# Reading mutations in a minibinder against an SseB domain protein

The target, an SseB N-terminal domain-containing protein from Streptomycetaceae: MTVDTGAPSFWLSLPDGFTAVDLAEDPGDRMCRIVDGLDALTDVSPEQKLSIAVAAESALQAQLREGAVHVSNCLVPTDGGTIAQGVLSLFLRQEALEPRGTYPQRAAEQLTAAWPDAEIAVLDFTPGRAAVVARDLTVPVSGAVYGLPGSGAVTVRQLEVLIPHPWSPHVLAAVFTTRNLDHWEGWLPVVGAAIDGISFYPPRSDSRDDLPPDQWDTIRKAFG

The 87-residue starting binder: MKIIDITYDEDTQDIYIEFRDDDGSPFVVYISSKSLRKVFERYKIDIDYEDIIKFILKAFEFFTDKNEDKYKLWRYFSLLYSVLLFI

Co-folded model of the target and the binder:
Amino acid sequence: MTVDTGAPSFWLSLPDGFTAVDLAEDPGDRMCRIVDGLDALTDVSPEQKLSIAVAAESALQAQLREGAVHVSNCLVPTDGGTIAQGVLSLFLRQEALEPRGTYPQRAAEQLTAAWPDAEIAVLDFTPGRAAVVARDLTVPVSGAVYGLPGSGAVTVRQLEVLIPHPWSPHVLAAVFTTRNLDHWEGWLPVVGAAIDGISFYPPRSDSRDDLPPDQWDTIRKAFG
Amino acid sequence: MKIIDITYDEDTQDIYIEFRDDDGSPFVVYISSKSLRKVFERYKIDIDYEDIIKFILKAFEFFTDKNEDKYKLWRYFSLLYSVLLFI
């Protein structure tokens, strides 16, 4: 029996705008950062801001228990002077990948069967060929979760990229979620650059990579 | 899947959240009193732990009301985390 040493290694280089959540940091310090980010909400009590921070930290730790190996927040300015916001999570999930060469297409077929209204494609990225799914989700959490009168449901777009590990029985699942749907065309190159920053091989000391232009055109046509 | 239990230990002041994973096995998420106290002290908040527990239950409750059996827990937790930050 091989001793289970955990998930396989991967390396990540993120484009500007992403700030990694420090998963080794004290949870109290992470919760403080969440409360600080909520300071602009004048119609939310300090007690509710704290409760949101505890719930978010709990959801973060639950992600870790489910295989999350990276979480980051992405903030980008828009032309209208607002800030578009997204969250990227990477999970290493054990998966029956064999035969590996057909996994992306098989995953895409399974996702199509599960979510027939979703946008689904098989695309090539720097770390490999992957199944990609984009869905809009309406989450009825506002009034019930936050205790705020008059708050409605939140609609978000979630993009998943499922990349088979080249030699381990794992899939690397990248999940990007944003509420700024009107900026979707601006998000696509940002997310694609993040995915292309993933490698299953140790980085070289003289790294030099350009994103393939054809890949970006394909992503824009499929999802843009 | 749903929260099995949320417990506040009055002796340690820790919060424990027990879930069932996709295979039906329990797992626990834990927020220590040390971590909670750091936030309370920074913002000078004196909050009832019962209110925190009620909020956590509400935050996770939409998962138990879902008839979307195609959501695996890892998708749900990433969605919940994101939505809580998007306020």
């Amino acid at each position: 029996m091989t001793v289970d040493t955990g998930a396989p290694s991967f390396w990540l280089s993120l484009p500007d705008g992403f700030t990694a959540v420090d998963l080794a940091e004290d949870p109290g310090d992470r919760m403080c950062r969440i409360v600080d980010g909520l300071d602009a909400l004048t119609d939310v009590s300090p007690e509710q801001k704290l409760s949101i921070a505890v719930a978010a930290e709990s959801a973060l730790q639950a992600q870790l228990r489910e295989g999350a190996v990276h979480v980051s927040n992405c903030l980008v300015p828009t032309d209208g002077g607002t800030i578009a916001q997204g969250v990227l999570s990477l999970f290493l999930r054990q998966e029956a990948l064999e035969p590996r060469g057909t996994y992306p297409q098989r995953a895409a077929e399974q996702l199509t069967a599960a979510w027939p209204d979703a946008e689904i494609a098989v695309l090539d990225f720097t770390p490999g060929r992957a199944a990609v799914v984009a869905r809009d989700l309406t989450v009825p959490v506002s009034g019930a979760v936050y205790g705020l009168p008059g708050s409605g449901a939140v609609t978000v777009r979630q993009l998943e990229v499922l990349i088979p590990h080249p030699w381990s029985p794992h899939v690397l699942a990248a999940v990007f979620t944003t509420r700024n749907l009107d900026h979707w065309e601006g998000w696509l190159p940002v997310v694609g650059a993040a995915i292309d920053g993933i490698s299953f091989y140790p980085p070289r000391s003289d790294s030099r990579d350009d994103l393939p232009p054809d890949q970006w055109d394909t992503i824009r046509k499929a999802f843009g | 899947m749903k929260i099995i239990d949320i417990t506040y230990d009055e002796d340690t002041q820790d919060i424990y959240i027990e879930f069932r994973d996709d295979d039906g096995s329990p797992f626990v998420v834990y927020i220590s009193s040390k971590s909670l106290r750091k936030v309370f002290e920074r913002y000078k908040i004196d909050i009832d732990y019962e209110d925190i527990i009620k909020f956590i239950l509400k935050a996770f409750e939409f998962f138990t009301d879902k008839n979307e059996d195609k959501y695996k827990l890892w998708r749900y937790f990433s969605l919940l985390y994101s939505v809580l930050l998007f306020i």

The site spans target helices and a sheet that includes V87, F91 and V175. The binder's third helix lies against both, while its first helix meets the target around C32. All structures and outcomes here come from a structural model and remain unverified by experiment. Each round mutates the parent, the best binder so far.

## Round 1

Are K70R, F77L and F86Q together a gain or a loss for binding?

Prediction: Seemingly a gain, and this becomes the parent. In the binder's tail, Q86 gives up phenylalanine's packing against target G86, V87 and V156, but adds side-chain hydrogen bonds to the backbone of T177 and R179. Exposed backbone may suit an amide. L77 still rests on target A62 and Q63, while R70 only grazes A114 and W115. No mutation can be credited alone.

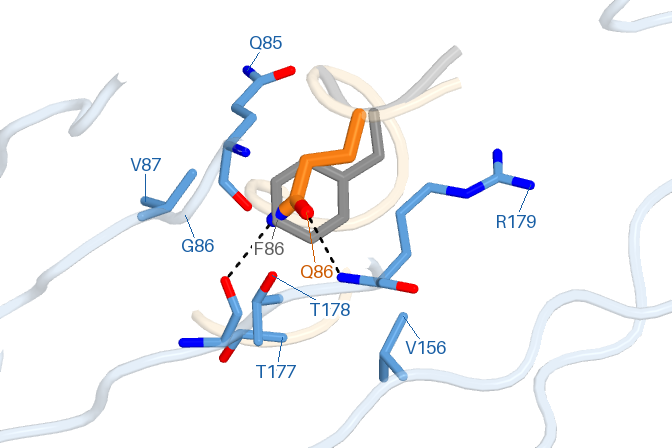
F86Q near target Q85, T177 and R179, with the old side chain gray, the new one orange and target residues blue. The close-ups each come from a single predicted structure, whose polar contacts are dashed; the description keeps to bonds found in a majority of the models.

## Round 2

Do Y43N, L77E and L80N improve recognition of the target?

Prediction: No, recognition worsens sharply. The short N43 loses tyrosine's hydrogen bonds to target C32 and D36. The binder shifts, with E77 pairing with target R179 and N80 meeting Q85 and V87. Making two nonpolar positions in the third helix polar probably weakens its seat on target A59 and A62.

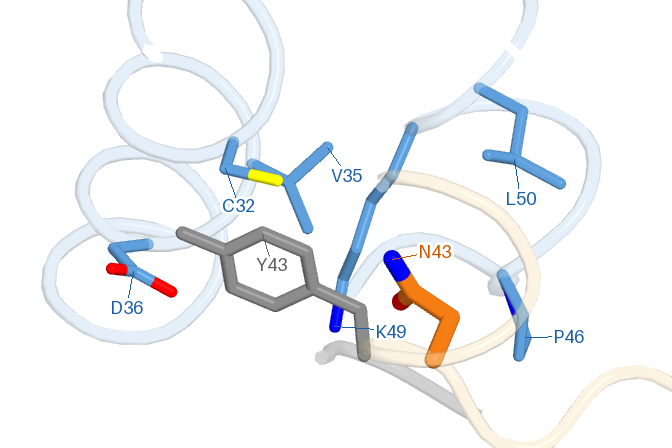
Y43N near target C32, V35 and D36.

## Round 3

Would you keep or drop the variant with F27Q, I45K, F62Y and R75H?

Prediction: Drop it; binding suffers badly, and no reliable bound arrangement emerges. In the parent, R75 forms a salt bridge with target E160, which a shorter, mostly neutral histidine is unlikely to preserve. Polar replacements may also cost F27's packing on target A62 and I45's on L50.

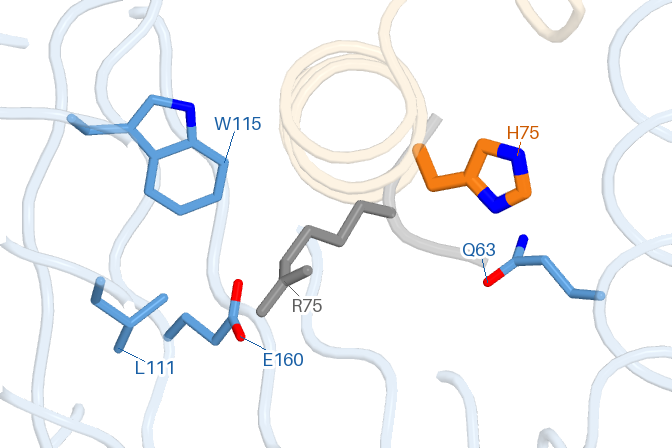
R75H, overlaid on the parent's pose, near target W115 and E160.

## Round 4

Should I17Q, V29L, K58Q and L84Q count as a gain-of-binding combination?

Prediction: No, it loses a great deal of binding. The parent's L84 nestles against target I52, A55 and A56. In a shifted pose, Q84 instead hydrogen-bonds to target Q63, S89 and T177, apparently a poor exchange for nonpolar packing. L29 also loses valine's contact with target Q61.

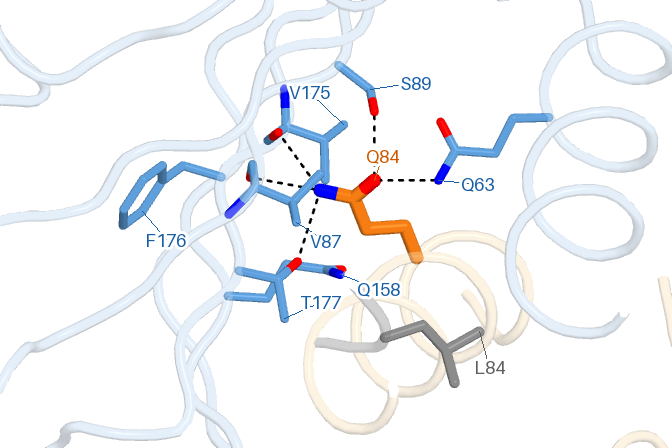
L84Q near target Q63, S89 and T177, with the parent overlaid on the new pose.

## Round 5

Do Y43E, L79Y and L85E make this a better or a worse binder?

Prediction: A much worse binder, which the model cannot place with confidence. Glutamate at 43 would face acidic target D36, and at 85 would bring charge to the hydrophobic contact with target I34. Tyrosine may also be too bulky where L79 meets target L137.

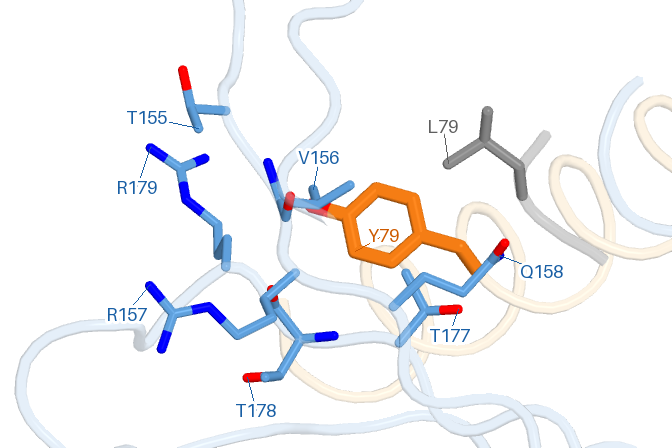
L79Y, overlaid on the parent's pose, near target V156, Q158 and T177.

## Round 6

In your view, do F19Y, Y81W and L84E bring a gain or a loss?

Prediction: Seemingly a large loss, with no trustworthy pose. The parent's Y81 fits among target A56, A59, L60, V71 and V87, where tryptophan may be cramped. E84 would put charge against a nonpolar patch, and Y19 adds a hydroxyl near target A62.

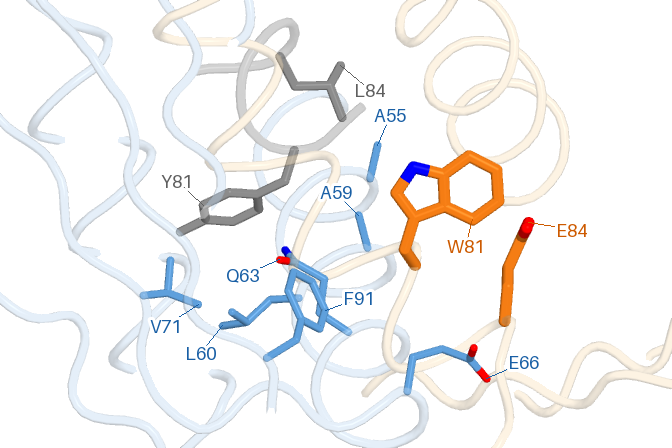
Y81W and L84E, overlaid on the parent's pose, near target A55, A59 and L60.

## Round 7

Do L77E, Y81W, L84R and L85V confer better recognition?

Prediction: No, recognition falls steeply and the binder's placement is uncertain. All four alter the third helix's hydrophobic contacts. A positive charge at 84 does not rescue a W81 variant, consistent with that position needing a nonpolar residue, though the other mutations cloud the comparison.

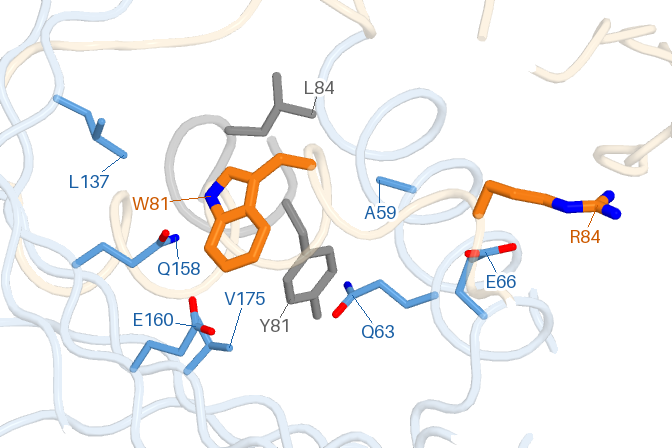
Y81W and L84R, overlaid on the parent's pose, near target A59, Q63 and E66.

## Round 8

Is the variant with F27W, K38T and Y71A one to keep?

Prediction: Drop it; binding suffers severely, leaving no dependable pose. Threonine cannot replace the salt bridges from K38, in the first helix, to target D26 and D29. Alanine removes the ring resting on target R135, and W27 may crowd target R65. Any could contribute.

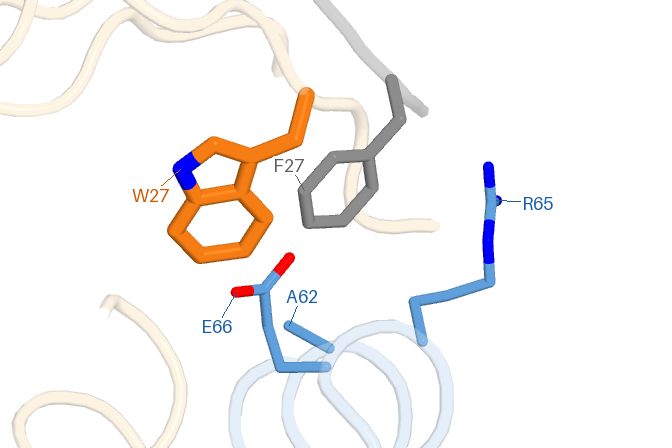
F27W, overlaid on the parent's pose, near target A62, R65 and E66.

## Round 9

Should Y43K, K58Q, A59I and W74Y be considered a gain-of-binding set?

Prediction: Yes, it gains binding and becomes the parent. K43 still lies against target C32 and V35, and replaces the hydrogen bond to D36 with a salt bridge. Y74 retains tryptophan's packing on target F91, A173 and V175 while adding a hydrogen bond to E160. Both are plausible contributors, since Q58 and I59 hardly reach the target.

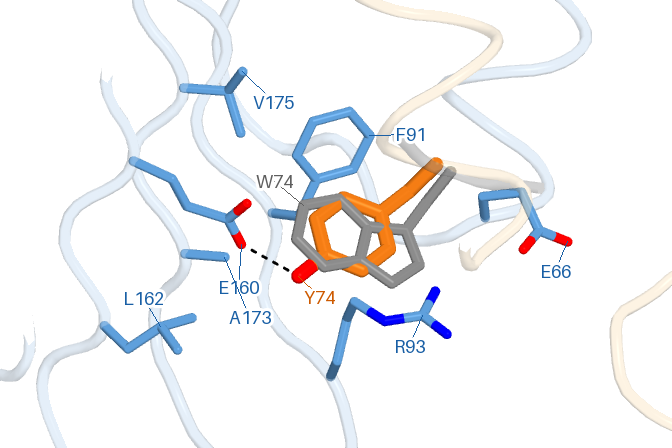
W74Y near target F91, E160 and V175.

## Round 10

Do S35A, F55N, F62M and Y71K leave a better or a worse binder?

Prediction: Neither; it stays comparable, and the parent stands. In the second helix, N55 trades phenylalanine's broad packing for hydrogen bonds to target Q48 and S51, while M62 finds V145 and Y146. A35 still meets target P27, but K71 loses tyrosine's contacts. These positions may be tolerant, or the effects may cancel.

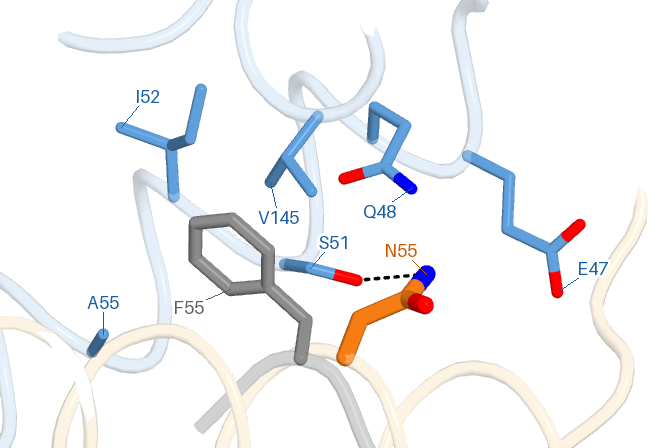
F55N near target Q48, S51 and I52.

## Round 11

Would you call I31L, I47E, F63Y and Y74W a gain or a loss?

Prediction: Seemingly a heavy loss. The binder shifts, and W74 lies on target A59, A62, Q63 and E66, away from F91. Tryptophan packed on F91 in earlier parents, so it is probably not solely responsible. The binder's new E47 approaches the target's own E47, inviting repulsion, and L31 loses contact with target M31 and E57.

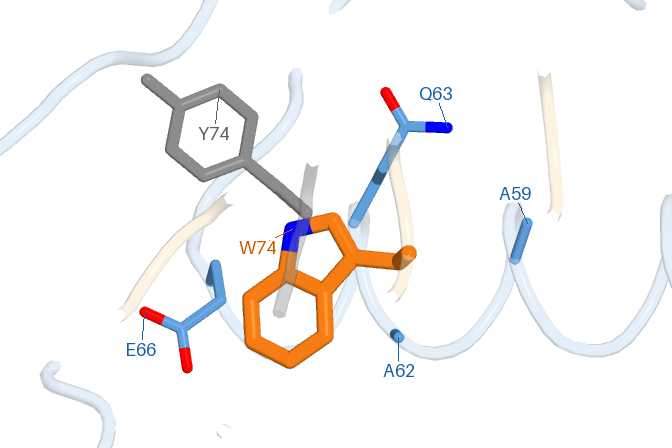
Y74W near target A59, A62, Q63 and E66, with the parent overlaid on the new pose.

## Round 12

Is recognition improved by S35A, I45W and F62Q?

Prediction: No, it worsens greatly. The bulky loop residue W45 reaches target V35 and K49, while neighboring binder K43 loses target C32. Q62 exchanges packing on target P140, V141 and S142 for a hydrogen bond to Y146. S35A, present in the neutral round 10, seems the least likely cause.

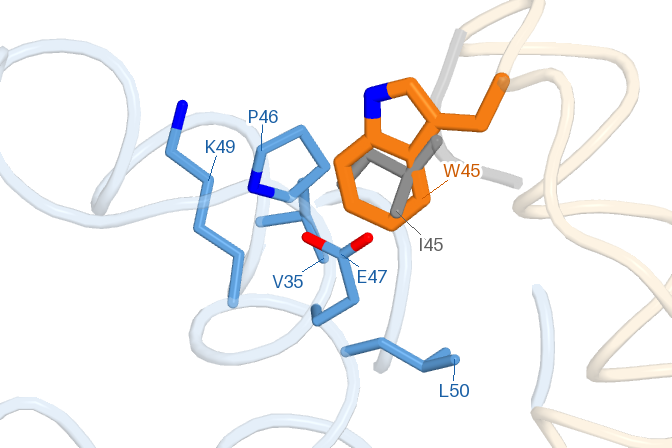
I45W near target V35, P46, K49 and L50.

## Round 13

Would you keep the combination of F62Y, L73F, R75Q and Y81F?

Prediction: Drop it; binding suffers greatly and no convincing pose remains. As in round 3, tyrosine at 62 accompanies removal of the charge that pairs with target E160, so their effects cannot be separated. F73 adds bulk beside target E66, and F81 lacks tyrosine's hydroxyl, whose importance the contacts do not reveal.

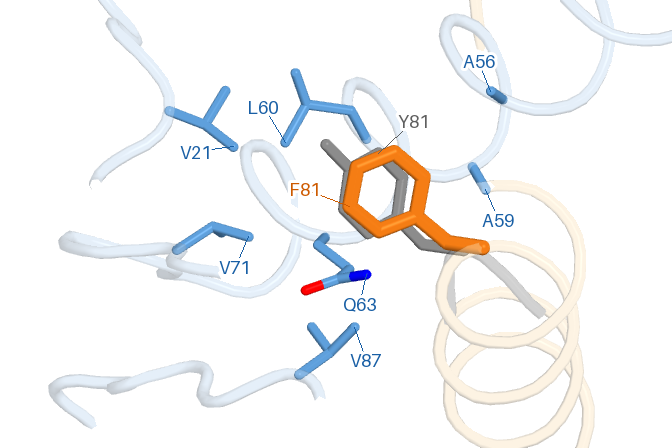
Y81F near target A56, L60 and V71.

## Round 14

Do V29H, Y74V, L79V and L84W amount to a gain-of-binding variant?

Prediction: No, it loses much of its binding, and its position is unresolved. Valines probably underfill the spaces beside target F91 and L137, and V74 cannot hydrogen-bond to E160. Conversely, W84 may be too large against target A55 and A56, as may H29 against A62.

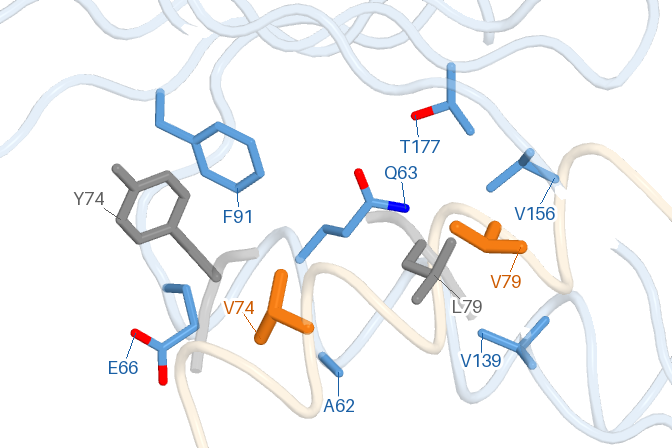
Y74V and L79V near target F91, V139 and T177.

## Round 15

With S35A, Y71L and I87L, is this a better or a worse binder?

Prediction: A worse binder. L71 loses tyrosine's contacts with target W115, R135 and L137. The terminal L87 keeps target I52 and Y146 but loses L41 and V145. Round 10 tolerated S35A and lost contacts at 71, which points tentatively to I87L.

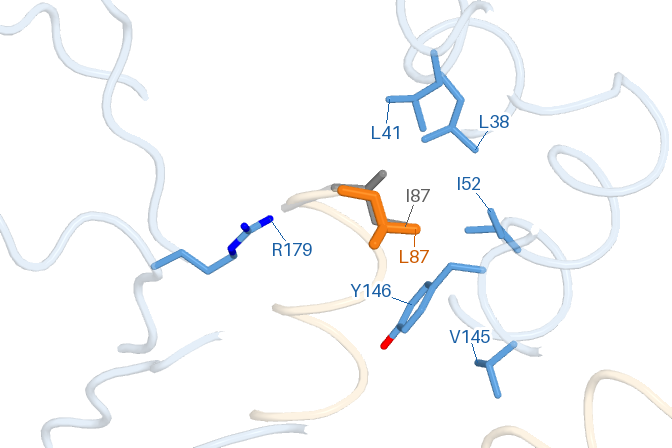
I87L near target L41, I52, V145 and Y146.

## What the predictions favor

The best design comes from round 9 and carries Y43K, K58Q, A59I, K70R, W74Y, F77L and F86Q: MKIIDITYDEDTQDIYIEFRDDDGSPFVVYISSKSLRKVFERKKIDIDYEDIIKFILQIFEFFTDKNEDRYKLYRYLSLLYSVLLQI

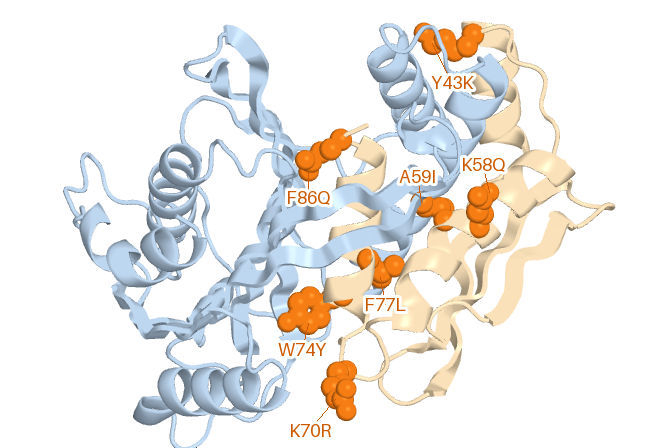
The final complex, with the target pale blue, the binder pale orange and side chains changed from the start as orange spheres.

Because mutations come in groups, each preference is an inference. The predictions favor a snug, largely hydrophobic third helix on the binder: leucines at 77, 79, 80, 84 and 85, tyrosine at 81, and an aromatic at 74, where tyrosine can also hydrogen-bond to target E160. In the tail, they favor a glutamine at 86 that bonds to target backbone and an isoleucine at 87.

Around that core, they favor positive binder residues facing target acids: K38 with D26 and D29, K43 with D36, and R75 with E160. They argue against charged or polar groups on the helix's nonpolar contacts, extra bulk at binder positions 45, 81 and 84, and acidic residues near target D36 or E47.